Interviewer: The site features an arginine on a target strand, where the binder lays a strand of its own. The protein is a WYL domain-containing protein from Ohtaekwangia, perhaps just one domain of it.

Target sequence: MMTFHEKLSILNIMKEARQSIELTYNKRQVVQKCQIVQVINNEYIIIRQRKSFFSNVRAFLSIDAVDDIKID

Starting binder, a 90-residue minibinder: SEEEIVKELIEAIENGDYPKVIELITEYAKSGEISKEVAQDLLIKLLERAAKKGYSVKALAKEIAEAFKDLDDDVHFQVQFPPSEEEEEQ

The two are predicted to dock like this:
Amino acid sequence: MMTFHEKLSILNIMKEARQSIELTYNKRQVVQKCQIVQVINNEYIIIRQRKSFFSNVRAFLSIDAVDDIKID
Amino acid sequence: SEEEIVKELIEAIENGDYPKVIELITEYAKSGEISKEVAQDLLIKLLERAAKKGYSVKALAKEIAEAFKDLDDDVHFQVQFPPSEEEEEQ
């Protein structure tokens, strides 16, 4: 089980590395192949996720609701 | 030029009238004077700065998501907060 500080540190490292990751969000949602674009106020992240070859989605997520982080 | 417009918008973000700056960024993106990717990057910077000044990041993020829905289906900015027993926040 990750503490909030461990989670925050990992997310910042993944952002700086521009690493493709997989998040488990809000217990049930798996967010595949996303990249952390920014960490805001140590409370939120903005991620980028390619929906198709021509389409990208940015999402604003609460760090508190991130349950697991895996490197792809 | 896009570079000069971006410089002016960054200065506007520092000056703190965030609803107006969101409107300006969106209008420049709609006109094509800045790219939609650049507009998204500027709005991220705006949120970061507003958070440091104590503004409601949640409220501003929703305002940005509304502004972007009129631009293009291929460029989305989504806001996803954990549900609180299925109640909406006001």

How do they meet?

Designer: The structures and binding effects here are computed estimates that only experiments could confirm. Binder residues 76 to 80 pair with the target strand carrying that arginine, Arg58, and Phe60. The binder's third helix lies across target Gln38, Ile40 and Ile46. Each round swaps binder residues in the template, the best design so far.

Interviewer: Would Ile44Glu with Pro83Lys bind better or worse than the starting design?

Designer: Neither; the prediction is about the same, so the template stays. Ile44, on the third helix, rests on target Gln38 and Ile46. Glutamate keeps Ile46 and trades Gln38 for Val37. Pro83 only grazes target Asn26, and lysine finds no lasting partner.

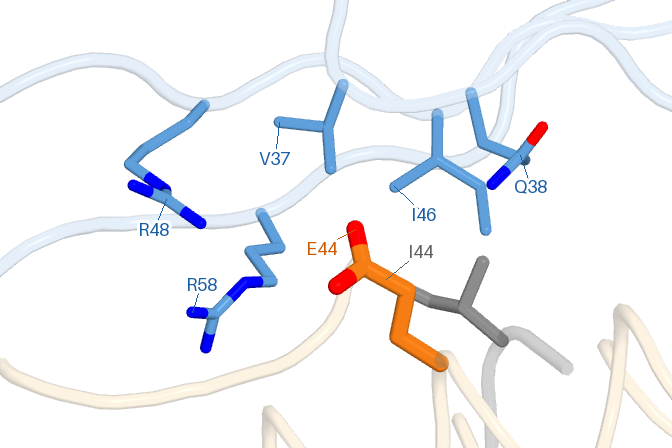
Ile44Glu near target Val37, Gln38 and Ile46, with the old side chain gray, the new one orange and target residues blue. In every panel, a dashed line is a polar contact in that particular model; the text counts only contacts that most of the models share.

Interviewer: Should I prioritize Ile44Ser with Ala51His?

Designer: No, predicted binding falls. Ala51, further along that helix, sits against target Asn41. The variant has no reliable placement, so I can't separate lost packing at 44 from added bulk at 51.

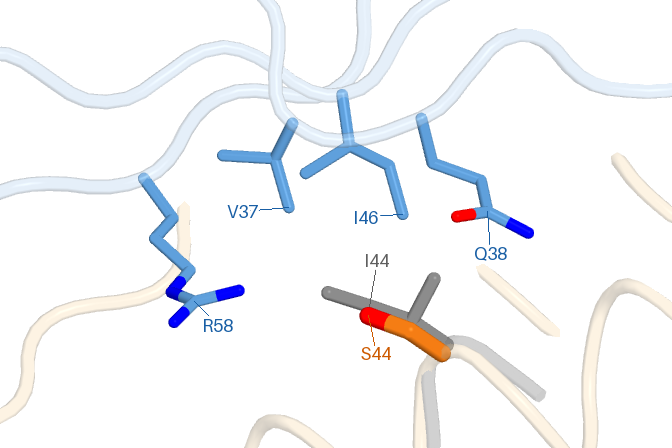
Ile44Ser beside target Gln38 and Ile46.

Interviewer: Is Ile44Arg with Ala51Gly likely to hurt?

Designer: Yes, it is predicted to, and the docking is again uncertain. Arginine would bring positive charge near target Arg58, which may be unwelcome, but glycine could contribute too.

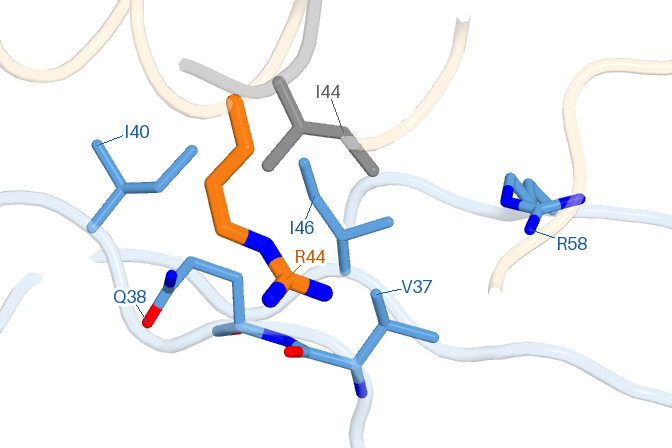
Ile44Arg laid onto the earlier pose, near target Gln38, Ile46 and Arg58.

Interviewer: Better or worse with Ala51Leu and Val75Ala?

Designer: Worse, by prediction, with no dependable pose. Val75, on the binder's strand, only brushes target Asn56, so I suspect leucine crowds the space by target Asn41.

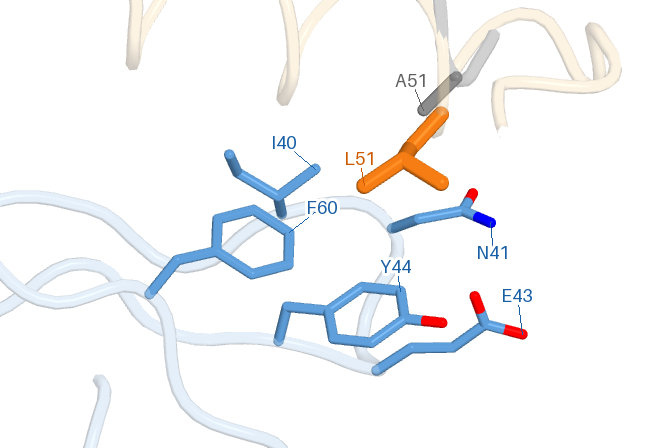
Ala51Leu laid onto the earlier pose, near target Ile40, Asn41 and Tyr44.

Interviewer: Is Ala51Tyr with Pro83Ser worth prioritizing?

Designer: No, expected binding drops and the placement is unclear. Every larger residue at 51 so far accompanies a loss, suggesting limited room, though each comes with a second swap.

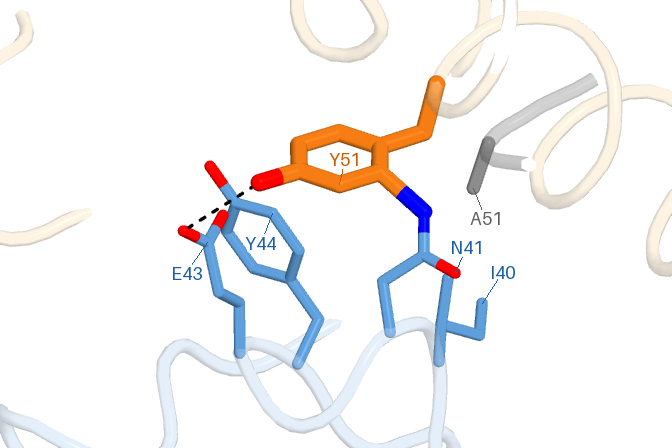
Ala51Tyr near target Ile40, Asn41 and Tyr44.

Interviewer: Would Gln80Tyr harm the interaction?

Designer: No, it should help, and it becomes the template. This strand position keeps its backbone hydrogen bonds to target Tyr25 and Phe60. It gives up a hydrogen bond to target Gln29, but the ring covers Ala59 as well as Leu61. That nonpolar patch probably prefers a hydrophobic partner.

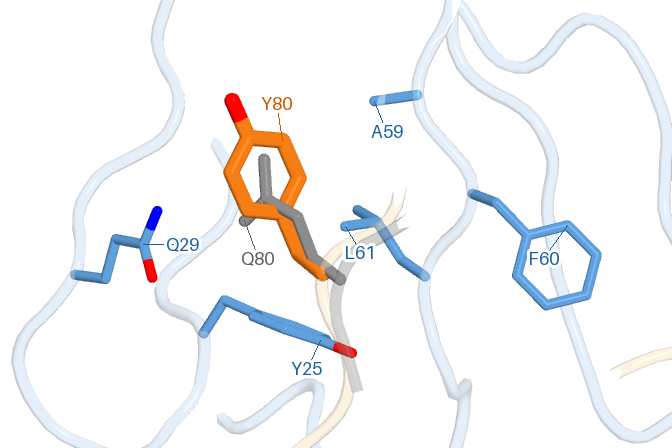
Gln80Tyr among target Tyr25, Gln29, Ala59 and Leu61.

Interviewer: How does His76Tyr compare with that template?

Designer: About level in predicted binding, so it isn't kept. Histidine hydrogen-bonds to target Ser55, leans on Val57 and pairs its backbone with Arg58. Tyrosine only skims the last two. The contacts don't explain why that costs so little.

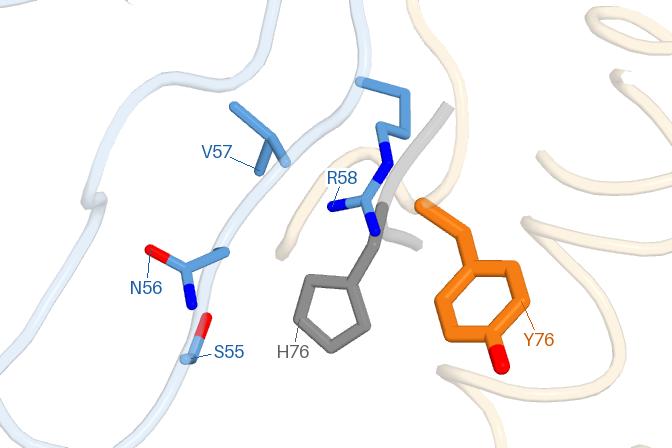
His76Tyr beside target Ser55, Val57 and Arg58.

Interviewer: Should I prioritize Gln78Lys with Pro82Thr?

Designer: Yes, predicted binding rises, and both carry forward. Lysine keeps the backbone bonds to target Arg58 and Phe60, and its long stem lies on Ala59 as well as Val57. In the following loop, threonine largely lets go of target Ser62 and Ala65, while binder Tyr80 gains packing on Tyr25 and Gln29. Either swap could be responsible.

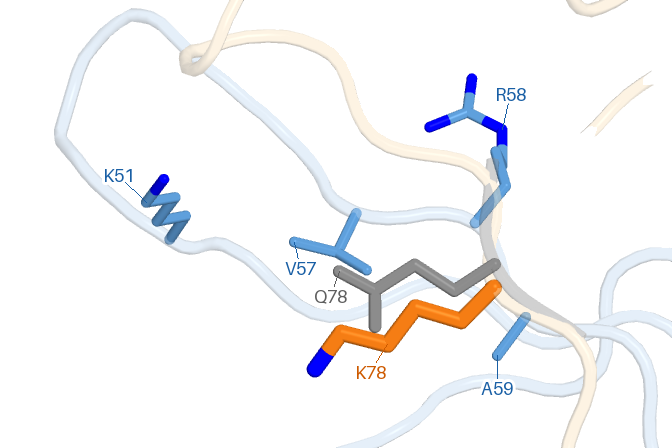
Gln78Lys near target Val57, Arg58 and Ala59.

Interviewer: Is Asp41Gln with Lys78Arg likely to hurt?

Designer: Yes, the predicted loss is large, and no convincing pose remains. Asp41, on the third helix, touches target Arg58 only lightly here, but its charge may still matter. Arginine might also fit the strand less well than lysine.

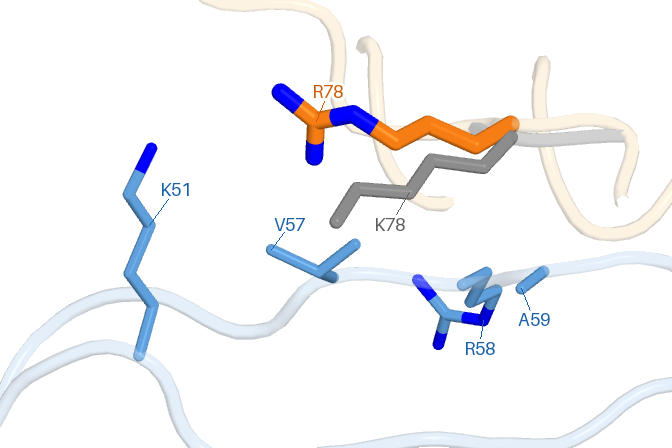
Lys78Arg near target Lys51, Val57 and Ala59.

Interviewer: Would His76Glu with Tyr80Ile bind better or worse?

Designer: Neither, as modelled, so the template holds. Glutamate loses histidine's contacts with target Lys51 but adds a backbone bond to Asn56. Isoleucine keeps packing on target Tyr25 and Leu61 while dropping Gln29, Val31 and Ala59. Gains and losses may cancel.

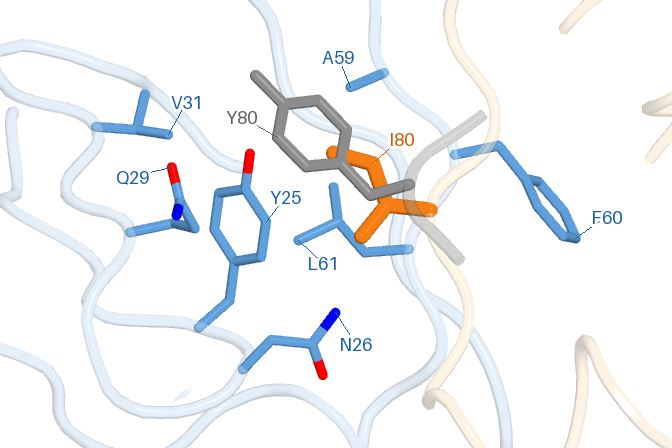
Tyr80Ile among target Tyr25, Gln29, Ala59 and Leu61.

Interviewer: Does Gln40Ala with His76Glu deserve priority?

Designer: Yes, expected binding improves, making this the template. Alanine, on the third helix, still rests against target Arg58. Glu76 now forms a salt bridge with target Lys51, and binder Glu37, Asp74 and Glu76 all hydrogen-bond to Asn56. An acid plausibly suits this basic area, though the previous round cautions against crediting it alone.

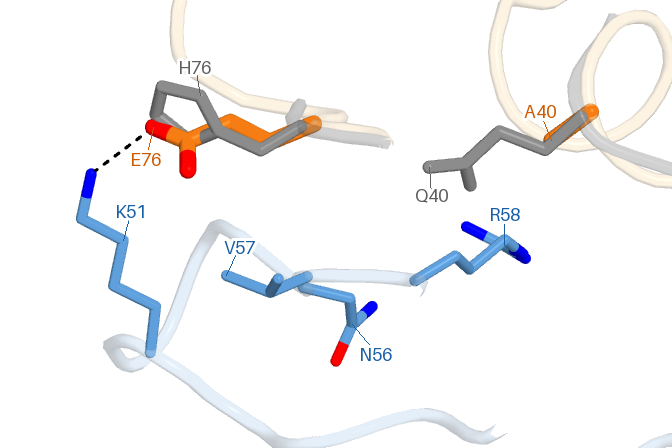
His76Glu and Gln40Ala with target Lys51, Asn56 and Arg58.

Interviewer: Would Ala40Asp with Glu48Gln do any damage?

Designer: Yes, it likely weakens binding. Asp40 gains a salt bridge to target Arg58, but binder Glu37 and Asp41 lose theirs, so the acids may be competing. On the same helix, Gln48 still touches target Gln38 but lacks glutamate's hydrogen bond to it.

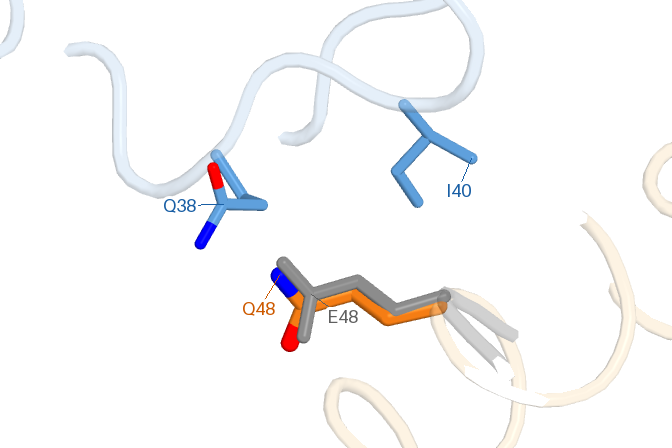
Glu48Gln beside target Gln38 and Ile40.

Interviewer: Better or worse with Glu48Asp and Tyr80Ile?

Designer: Better, by prediction, and both enter the template. Aspartate also loses the bond to target Gln38, so that bond seems dispensable, but it keeps the negative charge. Isoleucine holds target Tyr25 and Leu61 while releasing Gln29 and Ala59. Its branched shape suits strands, but the contacts alone don't explain the gain.

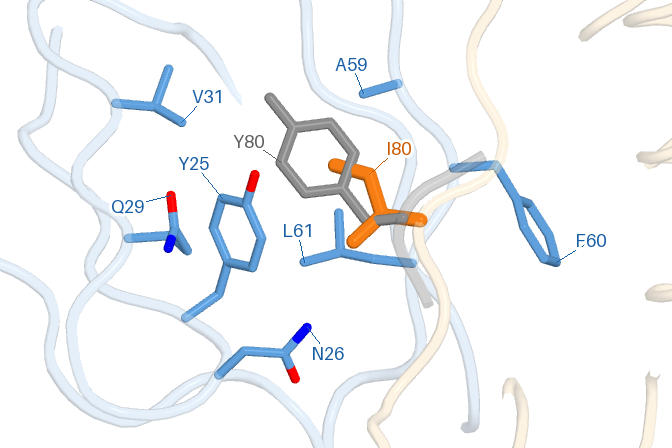
Tyr80Ile near target Tyr25, Ala59 and Leu61.

Interviewer: Should I prioritize Ala61Ser with Val75Ile?

Designer: No, predicted binding falls sharply, although the contacts hardly change. Position 61, on the fourth helix, still meets target Phe60, and 75 still grazes Asn56 and Arg58. Perhaps a hydroxyl is unwelcome against that ring, or isoleucine disturbs the binder's own packing.

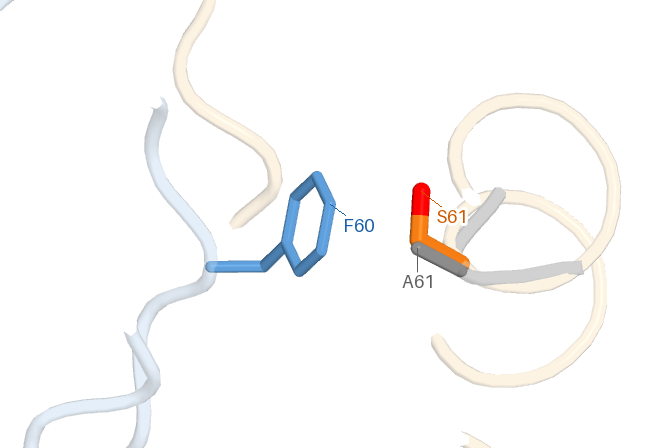
Ala61Ser beside target Phe60.

Interviewer: Is Ile44Thr with Ala51Gly likely to hurt?

Designer: No, it should help, and the template takes both. Threonine keeps the packing on target Ile46, picks up Gln38 and hydrogen-bonds to Arg58. Position 51 is only just in reach of target Ile40 and Asn41, before and after. Binder Glu37 also gains a salt bridge to target Arg48. Gly51 therefore isn't always a liability, though the earlier loss involves a different template and partner swap.

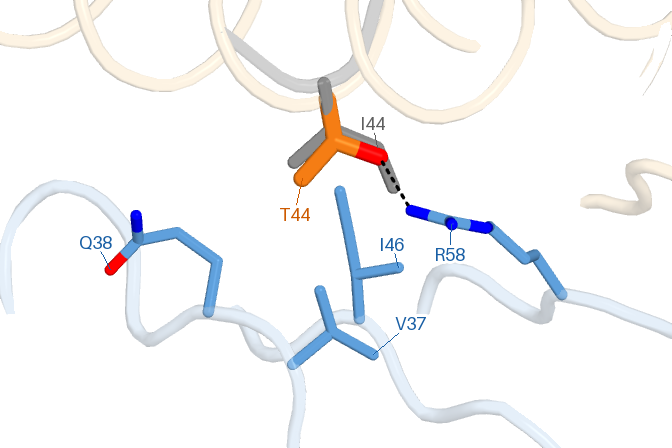
Ile44Thr with target Gln38, Ile46 and Arg58.

Interviewer: Would Glu14Asp with Ala29Gly bind better or worse?

Designer: Worse, in the prediction. These positions lie in the first two helices, with no sustained target contact either way. Yet binder Thr44 loses target Gln38 and Arg58, and Glu37 loses Arg48. Aspartate and glycine both favor helices less than the residues they replace, so the effect may pass through the fold.

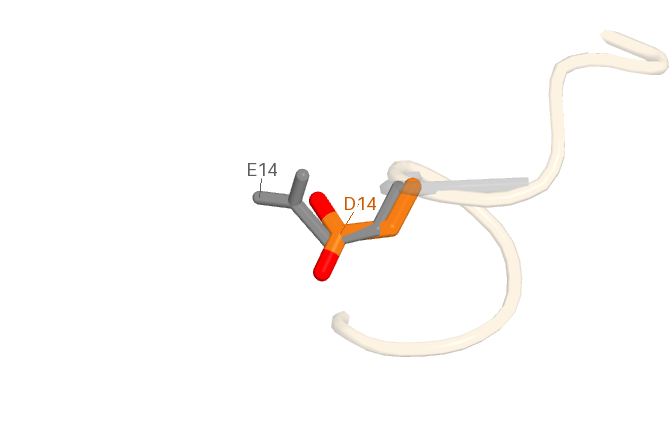
Glu14Asp, with no target residue close enough to draw.

Interviewer: Which design comes out best overall?

Designer: The template that takes Ile44Thr and Ala51Gly. It also carries Gln40Ala, Glu48Asp, His76Glu, Gln78Lys, Gln80Ile and Pro82Thr. It is predicted to bind far better than the start, with a confidently modelled interface.

Final sequence: SEEEIVKELIEAIENGDYPKVIELITEYAKSGEISKEVAADLLTKLLDRAGKKGYSVKALAKEIAEAFKDLDDDVEFKVIFTPSEEEEEQ

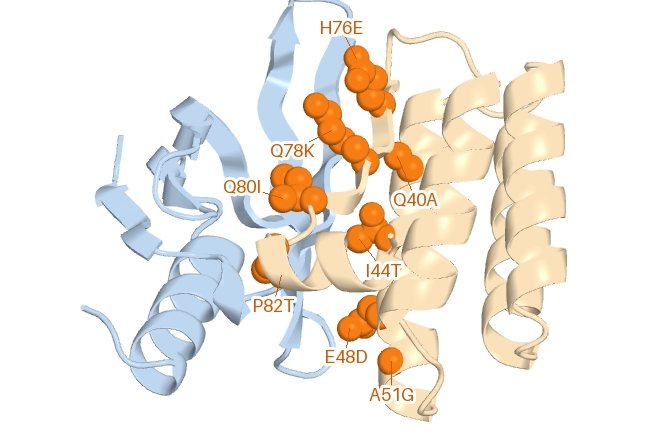
The final complex, target pale blue and binder pale orange, with side chains that differ from the start as orange spheres.

Interviewer: So what does this target want from a binder?

Designer: The predictions favor a strand whose backbone pairs with target Asn56, Arg58 and Phe60, with glutamate at binder position 76, lysine at 78 and a hydrophobic residue at 80 over target Tyr25 and Leu61. Binder Val57, Ala61, Phe77 and Val79 give target Phe60 nonpolar cover. Around target Arg58, they favor acids at binder 37 and 41, a small residue at 40 and threonine at 44, with aspartate at 48 beside target Gln38.

They lean against bulk at binder 51, arginine at 44 or 78, an extra acid at 40, removing the acid at 41, serine at 61 and helix-weakening swaps away from the site. All those cautions come from paired swaps, so individual blame remains an inference.